The surface this antibody covers has two parts: an exposed β-strand with the loop leading into it, and a neighbouring helix that is largely hydrophobic along one face and acidic at its end. It belongs to a Leptospira protein containing a HicB-like antitoxin domain. All structures here, and all verdicts on whether binding rises, falls or holds, are computed rather than measured.

The target sequence: MKYTVEIVKTNTGFSAHVPDLPGVFTVGDSVKEVETFIQEAIQLHLQGYEEDGLPTPDSKTDVIWIEV

The starting antibody Fv: VH: QVQLLESGGKLVKPGGSLRLSCAASGFTFSNYDMIWIRQAPGKGLEWISYISEDGSTIIYADSLMGRFTISRDNAKNSLYLQMNSLRTEDTAVYYCARRFVYYTPHIFVIGPASHWGQGTLVTVSS VL: DIVMTQSPLSLPVTPGEPASISCRSSQSLLLFDFYNLLEWYLQKPGQSPQLLIYLASYRRSGVPDRFSGSGSGTDFTLKISRVEAEDAGVYYCMQNLDFPFTFGGGTKVEIK

Binder residues carry HC for the heavy chain or LC for the light chain, and unlabelled residues are the target's. Numbering runs sequentially along each chain and follows no antibody scheme.

At the start, CDR-H3 lies along the strand, making backbone hydrogen bonds to Gly23, Phe25 and Val27, while several of its side chains rest on the helix. CDR-L1 gathers around Phe25, and CDR-L2 covers Pro22. Each trial modifies the best design so far, which we call the parent sequence.

Is complex formation favoured or disfavoured by HC I107M with HC V109S? Both sit in CDR-H3, where HC Ile107 nestles against Thr26, Phe37, Glu40 and Ala41, and HC Val109 against Ala41 and His45.

Prediction: Disfavoured. The binder shifts, the methionine moves to Phe25, the serine finds no lasting partner, and HC His106 loses its hydrogen bonds to Val27. Branched hydrophobic side chains probably help seat this loop, though we cannot separate the two mutations.

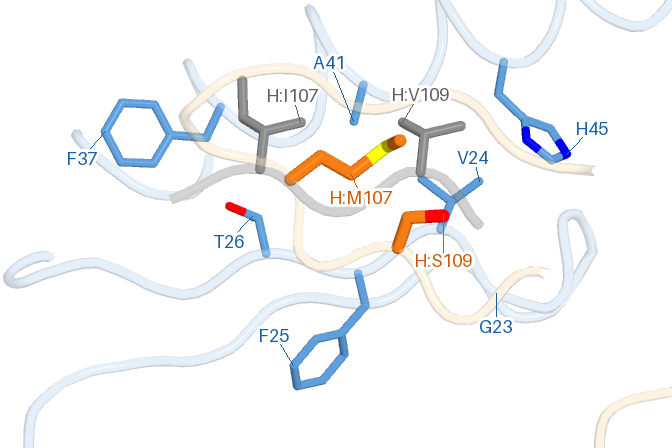
HC I107M and HC V109S near Phe25, Phe37, Ala41 and His45, with old side chains gray, new ones orange and target residues blue. Dashes in these pictures mark polar contacts in a single prediction; the text goes by what most predictions agree on, which may be fewer bonds.

Does HC P112E with LC F32L bring a gain of affinity? HC Pro112, in CDR-H3, only grazes Asp52 and Leu54, while LC Phe32, in CDR-L1, leans on Phe25.

Prediction: No, affinity is about unchanged, and the parent sequence stays. The leucine keeps the Phe25 contact. The glutamate hydrogen-bonds to Tyr49, but hydrogen bonds from HC Arg98 to Glu51 and from HC Ser114 to Asp52 disappear, so gains and losses may cancel.

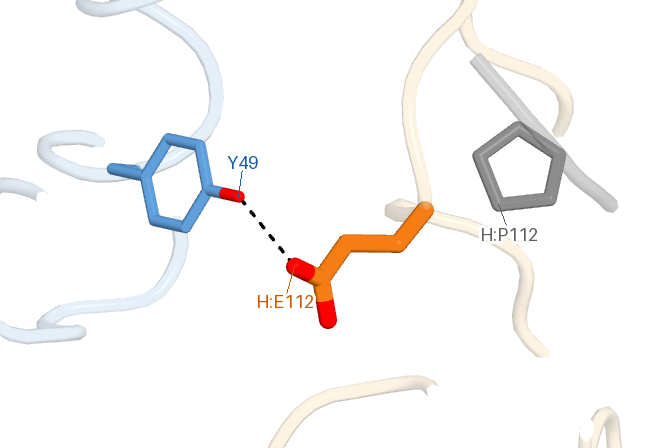
HC P112E beside Tyr49, with the old binder laid onto the new pose.

Does HC F100L make the association less stable? This CDR-H3 phenylalanine lies on the helix at Leu44 and Gly48.

Prediction: Yes, much less stable. The leucine merely brushes Leu44, His45 and Gly48. Glycine leaves a shallow hollow on a helix, which a broad ring probably covers better than leucine can.

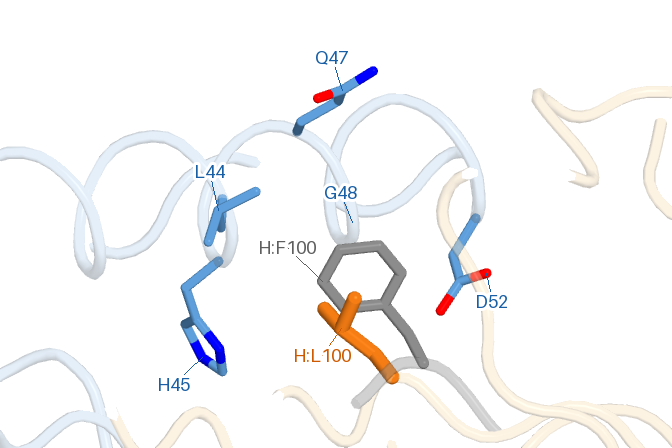
HC F100L opposite Leu44, His45 and Gly48.

Is complex formation favoured or disfavoured by LC Y35L? This CDR-L1 tyrosine touches Pro22, Gly23 and Phe25, and hydrogen-bonds to the Gly23 backbone.

Prediction: Strongly disfavoured. The binder can no longer be placed reliably, so we have no new contacts to read. Leucine lacks both the ring and the hydroxyl, and either loss could matter.

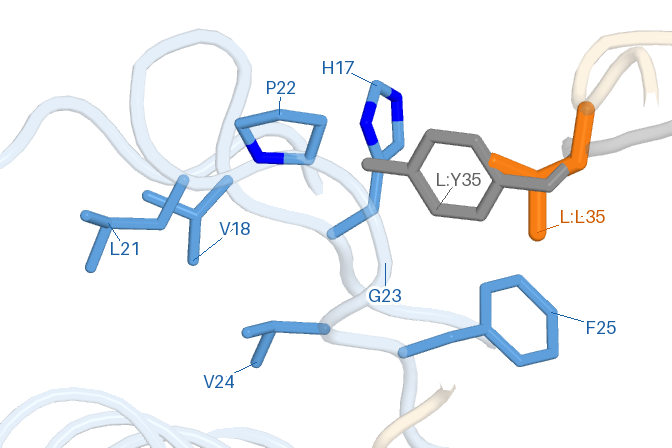
LC Y35L near Pro22, Gly23 and Phe25.

Are HC F108Y and HC V109T a gain-of-affinity pair? In CDR-H3, HC Phe108 rests on Phe25 and pairs with its backbone, while HC Val109 meets Ala41 and His45.

Prediction: No, they reduce affinity. Neither new residue holds a contact, and the hydrogen bonds from HC His106 to Val27 go too. Each mutation brings a hydroxyl to a largely nonpolar contact, where shedding its water may cost more than it returns.

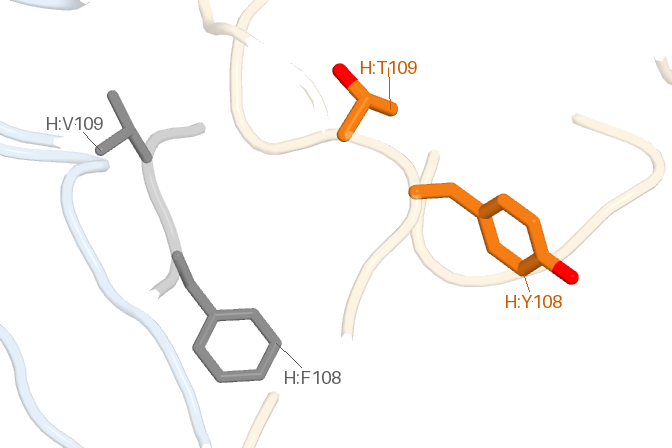
HC F108Y and HC V109T, with the old binder laid onto the new pose.

Does HC N31R with LC F34L make the association less stable? HC Asn31, in CDR-H1, just reaches Gln47. LC Phe34, in CDR-L1, covers Ser15, His17 and Phe25.

Prediction: No, it becomes more stable, and both mutations enter the parent sequence. The leucine retains His17 and Phe25, and the arginine lightly touches Gln47 and Glu51. Positive charge near the acidic helix end may help, but the contacts do not settle which mutation is responsible.

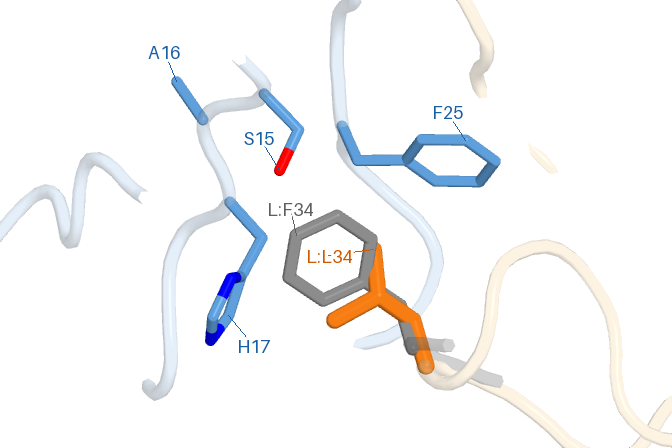
LC F34L beside Ser15, His17 and Phe25.

Is complex formation favoured or disfavoured by HC R98S with LC Y35S? HC Arg98, in CDR-H3, touches Glu51, hydrogen-bonds to its backbone and forms a salt bridge with Asp52. LC Tyr35 holds Pro22, Gly23 and Phe25.

Prediction: Disfavoured. Neither serine keeps hold of the target. Fresh contacts appear, including HC Pro112 on Tyr49 and LC Asp33 on His17, but they apparently cannot replace what the longer side chains supply.

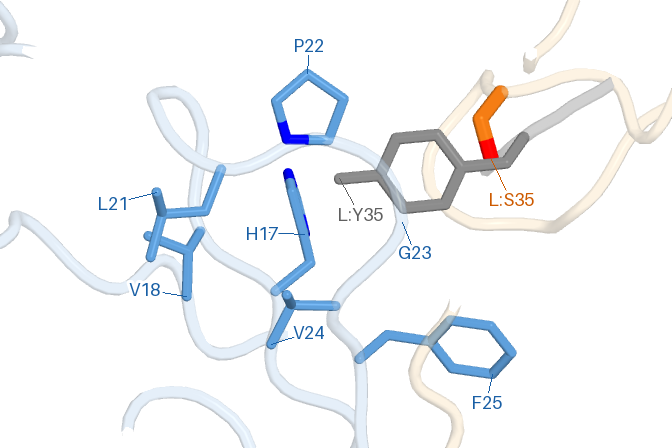
LC Y35S near Pro22, Gly23 and Phe25.

Does LC L55W with LC R60K improve affinity? In CDR-L2, LC Leu55 sits against Pro22, while LC Arg60 skims Asp52 and Gly53.

Prediction: No, affinity falls sharply, and no trustworthy arrangement of the complex emerges. Tryptophan may be too bulky beside Pro22, although the lysine could contribute.

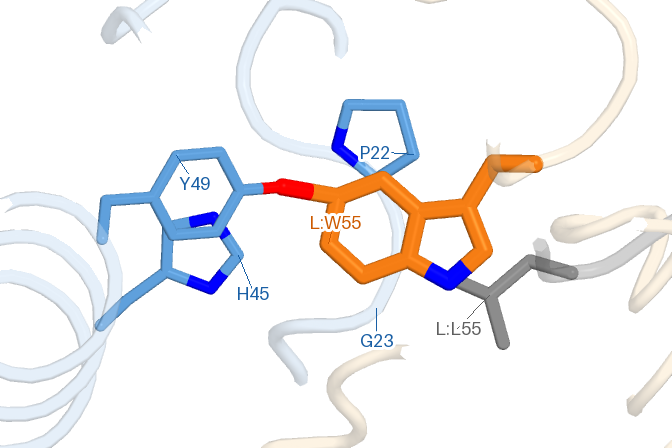
LC L55W with Pro22, Gly23, His45 and Tyr49.

Does LC L55W make the association less stable when paired instead with HC T28K? HC Thr28, in CDR-H1, has only a glancing contact with Glu51, and LC Leu55 rests on Pro22.

Prediction: Yes, far less stable, and again the binder's placement is uncertain. The tryptophan common to both trials is the likely cause, though neither tests it alone.

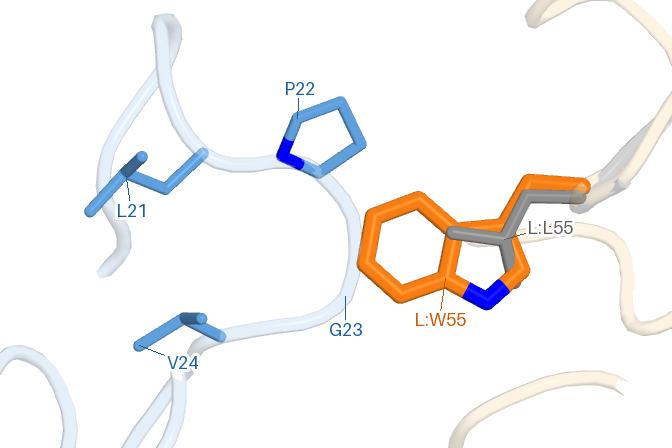
LC L55W near Leu21, Pro22 and Gly23, with the variant laid onto the earlier design's pose.

Is complex formation favoured or disfavoured by HC D54S with LC Y35F? HC Asp54, in CDR-H2, has no regular target partner. LC Tyr35 contacts Pro22 and Phe25 and hydrogen-bonds to Gly23.

Prediction: Strongly disfavoured. The phenylalanine lies on Pro22, Gly23 and Val24, without the hydrogen bond or the Phe25 contact. Since the serine also stays clear of the target, the missing hydroxyl is the likelier explanation, though an indirect effect of HC D54S remains possible.

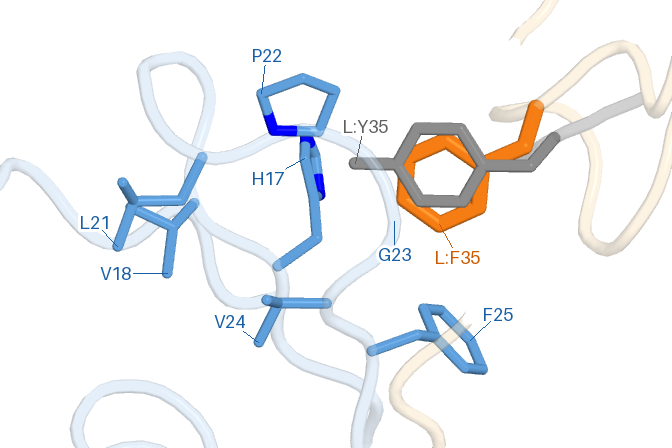
LC Y35F with Pro22, Gly23, Val24 and Phe25.

Is HC I107L a gain-of-affinity mutation? The isoleucine fits between strand and helix, touching Thr26, Phe37, Glu40 and Ala41.

Prediction: No, it greatly reduces affinity. Leucine keeps the other partners but loses Ala41, while HC Phe100 leaves Leu44 and HC Ile110 leaves Phe25. The two side chains are isomers, so this site appears to care where the branch falls.

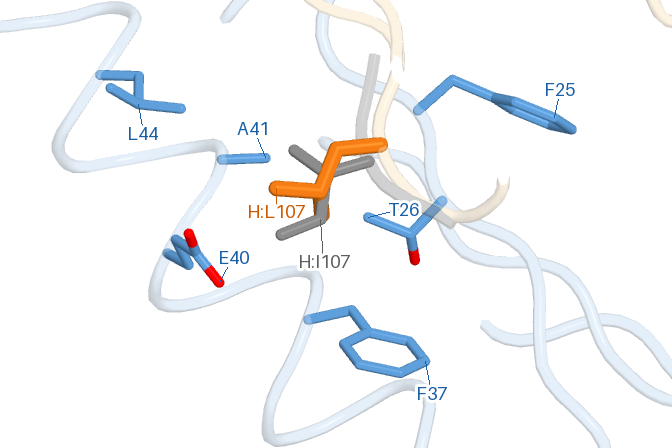
HC I107L among Thr26, Phe37, Glu40 and Ala41.

Does LC Y35H make the association less stable? Recall that the tyrosine both hydrogen-bonds to Gly23 and lies against Pro22 and Phe25.

Prediction: Yes, much less stable, with no dependable bound structure. Histidine is aromatic and can hydrogen-bond, but it is shorter. Taken with the leucine, serine and phenylalanine trials, this suggests that the site needs a ring with a donor at tyrosine's reach.

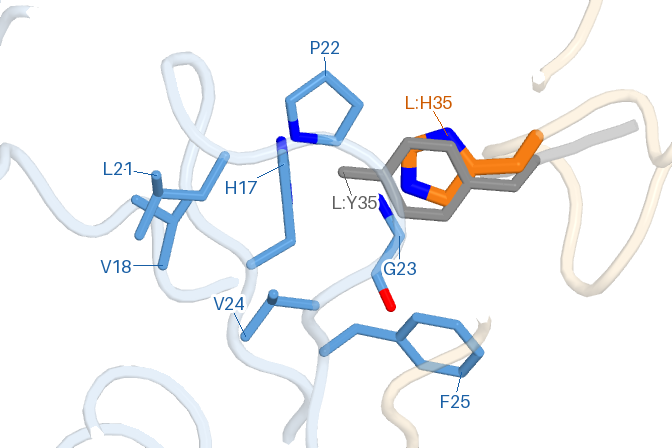
LC Y35H near Pro22, Gly23 and Phe25.

Is complex formation favoured or disfavoured by LC F32H? This CDR-L1 phenylalanine has Phe25 as its partner.

Prediction: Favoured, and the mutation joins the parent sequence. Histidine keeps Phe25 and also reaches Val27. Across the interface, HC Arg31 settles against Glu51 as HC Tyr32 lets go of it. A smaller, more polar ring may suit this spot on the strand.

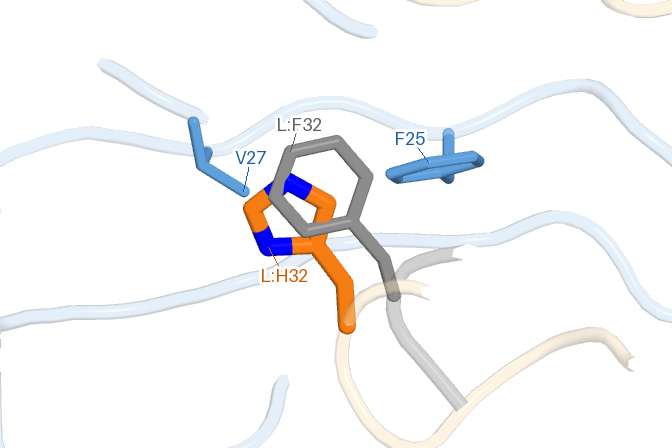
LC F32H beside Phe25 and Val27.

Is HC I110V a gain-of-affinity mutation? This CDR-H3 isoleucine touches Phe25, and its backbone hydrogen-bonds to that of Gly23.

Prediction: No, affinity is essentially unchanged, and we keep isoleucine. Valine gives up Phe25 but preserves the backbone bond, which seems to be the more important contribution here.

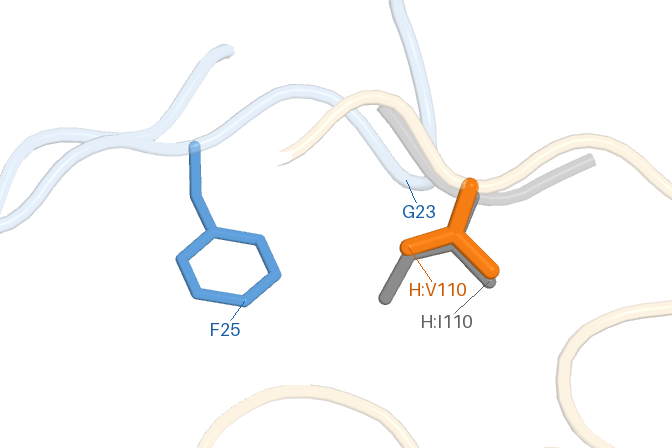
HC I110V beside Gly23 and Phe25.

Do LC L31V and LC Y58T make the association less stable? LC Leu31, in CDR-L1, meets Phe25, and LC Tyr58, in CDR-L2, meets Pro22.

Prediction: No, stability is about the same, and the parent sequence stands. The valine loses Phe25 and the threonine scarcely reaches Pro22. These contacts may be peripheral, or a regained hydrogen bond from HC Tyr32 to Glu51 may compensate.

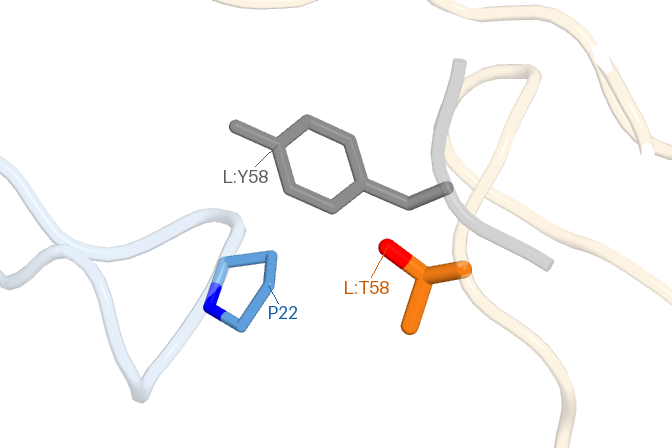
LC Y58T beside Pro22.

Is complex formation favoured or disfavoured by HC F100V with HC F108I? In the current parent sequence, HC Phe100 only grazes Leu44, while HC Phe108 holds Phe25 by packing and backbone pairing.

Prediction: Strongly disfavoured. Neither replacement stays in contact, and HC His106 loses a hydrogen bond to Val27. Even the backbone pairing with Phe25 goes, suggesting that one or both rings help position CDR-H3.

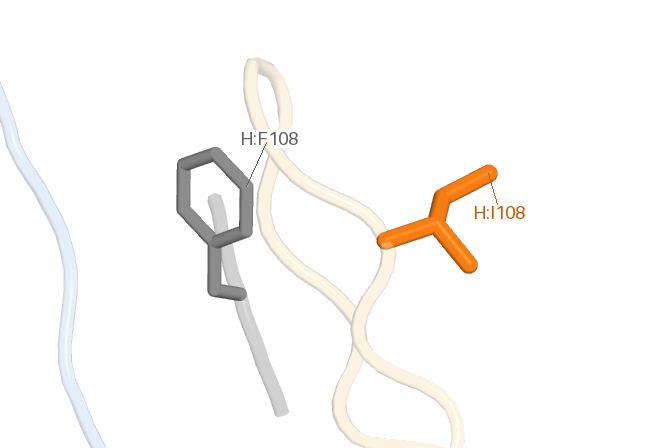
HC F108I, with the old binder laid onto the new pose.

Does HC Y32L with HC A113M bring a gain of affinity? HC Tyr32, in CDR-H1, now hydrogen-bonds to Asp52. HC Ala113, in CDR-H3, makes no consistent target contact.

Prediction: Yes, affinity improves, and both mutations are carried forward. The leucine rests on Glu51, which gains hydrogen bonds from HC Thr28 and HC Arg98, and HC Phe100 settles onto Gly48. The methionine stays off the target. The pair may seat the heavy chain better on the helix end, but we cannot credit either alone.

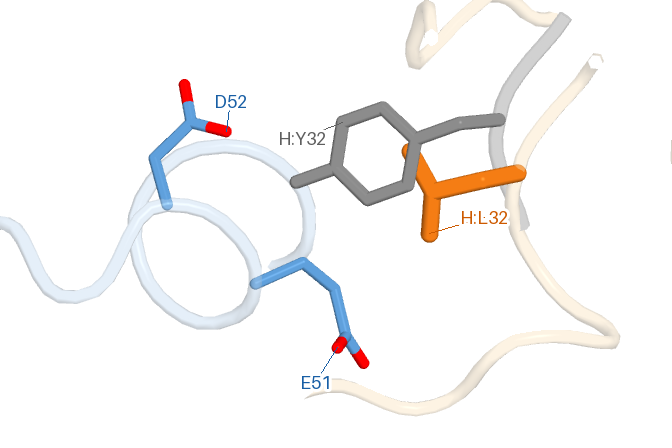
HC Y32L beside Glu51 and Asp52.

Does HC T28D make the association less stable? This CDR-H1 threonine now hydrogen-bonds to Glu51 through both backbone and side chain.

Prediction: Yes, it becomes less stable. The backbone bond survives, but the side-chain bond is lost and a negative charge sits close to Glu51. Repulsion is the likely cost, and HC Phe100 also slips off Gln47 and Glu51.

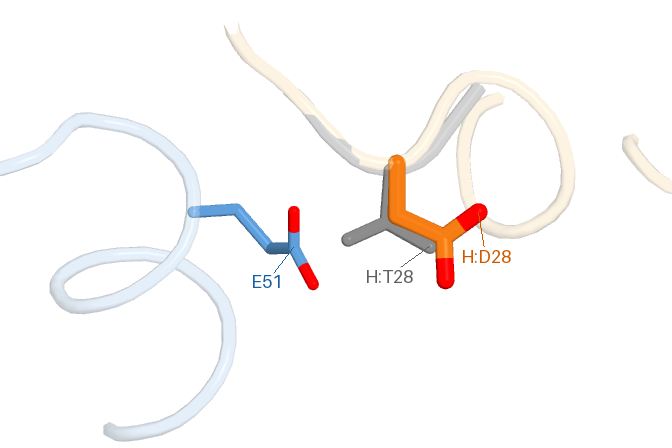
HC T28D beside Glu51.

The best design therefore carries HC N31R, HC Y32L, HC A113M, LC F32H and LC F34L. It is predicted to bind far better than the starting antibody, and its interface is modelled with confidence.

Its sequence: VH: QVQLLESGGKLVKPGGSLRLSCAASGFTFSRLDMIWIRQAPGKGLEWISYISEDGSTIIYADSLMGRFTISRDNAKNSLYLQMNSLRTEDTAVYYCARRFVYYTPHIFVIGPMSHWGQGTLVTVSS VL: DIVMTQSPLSLPVTPGEPASISCRSSQSLLLHDLYNLLEWYLQKPGQSPQLLIYLASYRRSGVPDRFSGSGSGTDFTLKISRVEAEDAGVYYCMQNLDFPFTFGGGTKVEIK

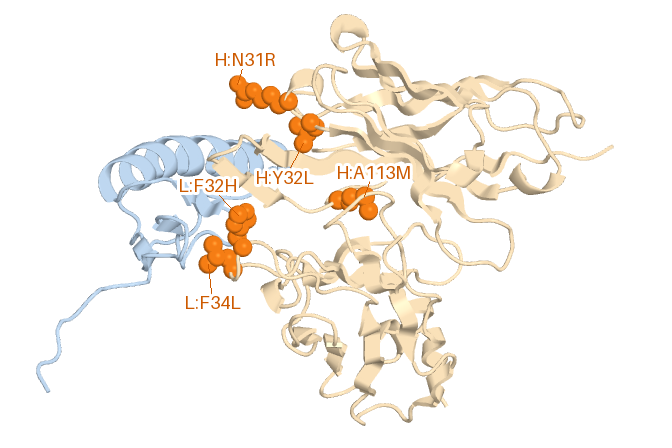
The final complex, with the target pale blue, the binder pale orange and side chains that differ from the start as orange spheres.

So what does this target want from a binder? Along the strand, the predictions favour backbone pairing from HC His106, HC Phe108 and HC Ile110 to Val27, Phe25 and Gly23. They favour closely fitted hydrophobic side chains around that pairing: isoleucine at HC 107 and phenylalanine at HC 100 most clearly, and, judging from paired mutations, phenylalanine at HC 108 and valine at HC 109.

In the light chain, they favour tyrosine at LC 35 for its ring and its hydrogen bond to Gly23, and a moderately sized leucine at LC 55 against Pro22. Histidine at LC 32 and leucine at LC 34 suit the surroundings of Phe25, while LC 31 and LC 58, like HC 110, tolerate smaller residues.

At the acidic helix end, they favour hydrogen-bond donors and positive charge. In the final model, HC Arg31 and HC Arg98 form salt bridges with Glu51 and Asp52 respectively, with HC Thr28 and HC Leu32 also engaging Glu51. The predictions argue against negative charge beside Glu51, tryptophan at LC 55, added hydroxyls at HC 108 and HC 109, and any assumption that a similar-looking side chain will do at the core of the interface.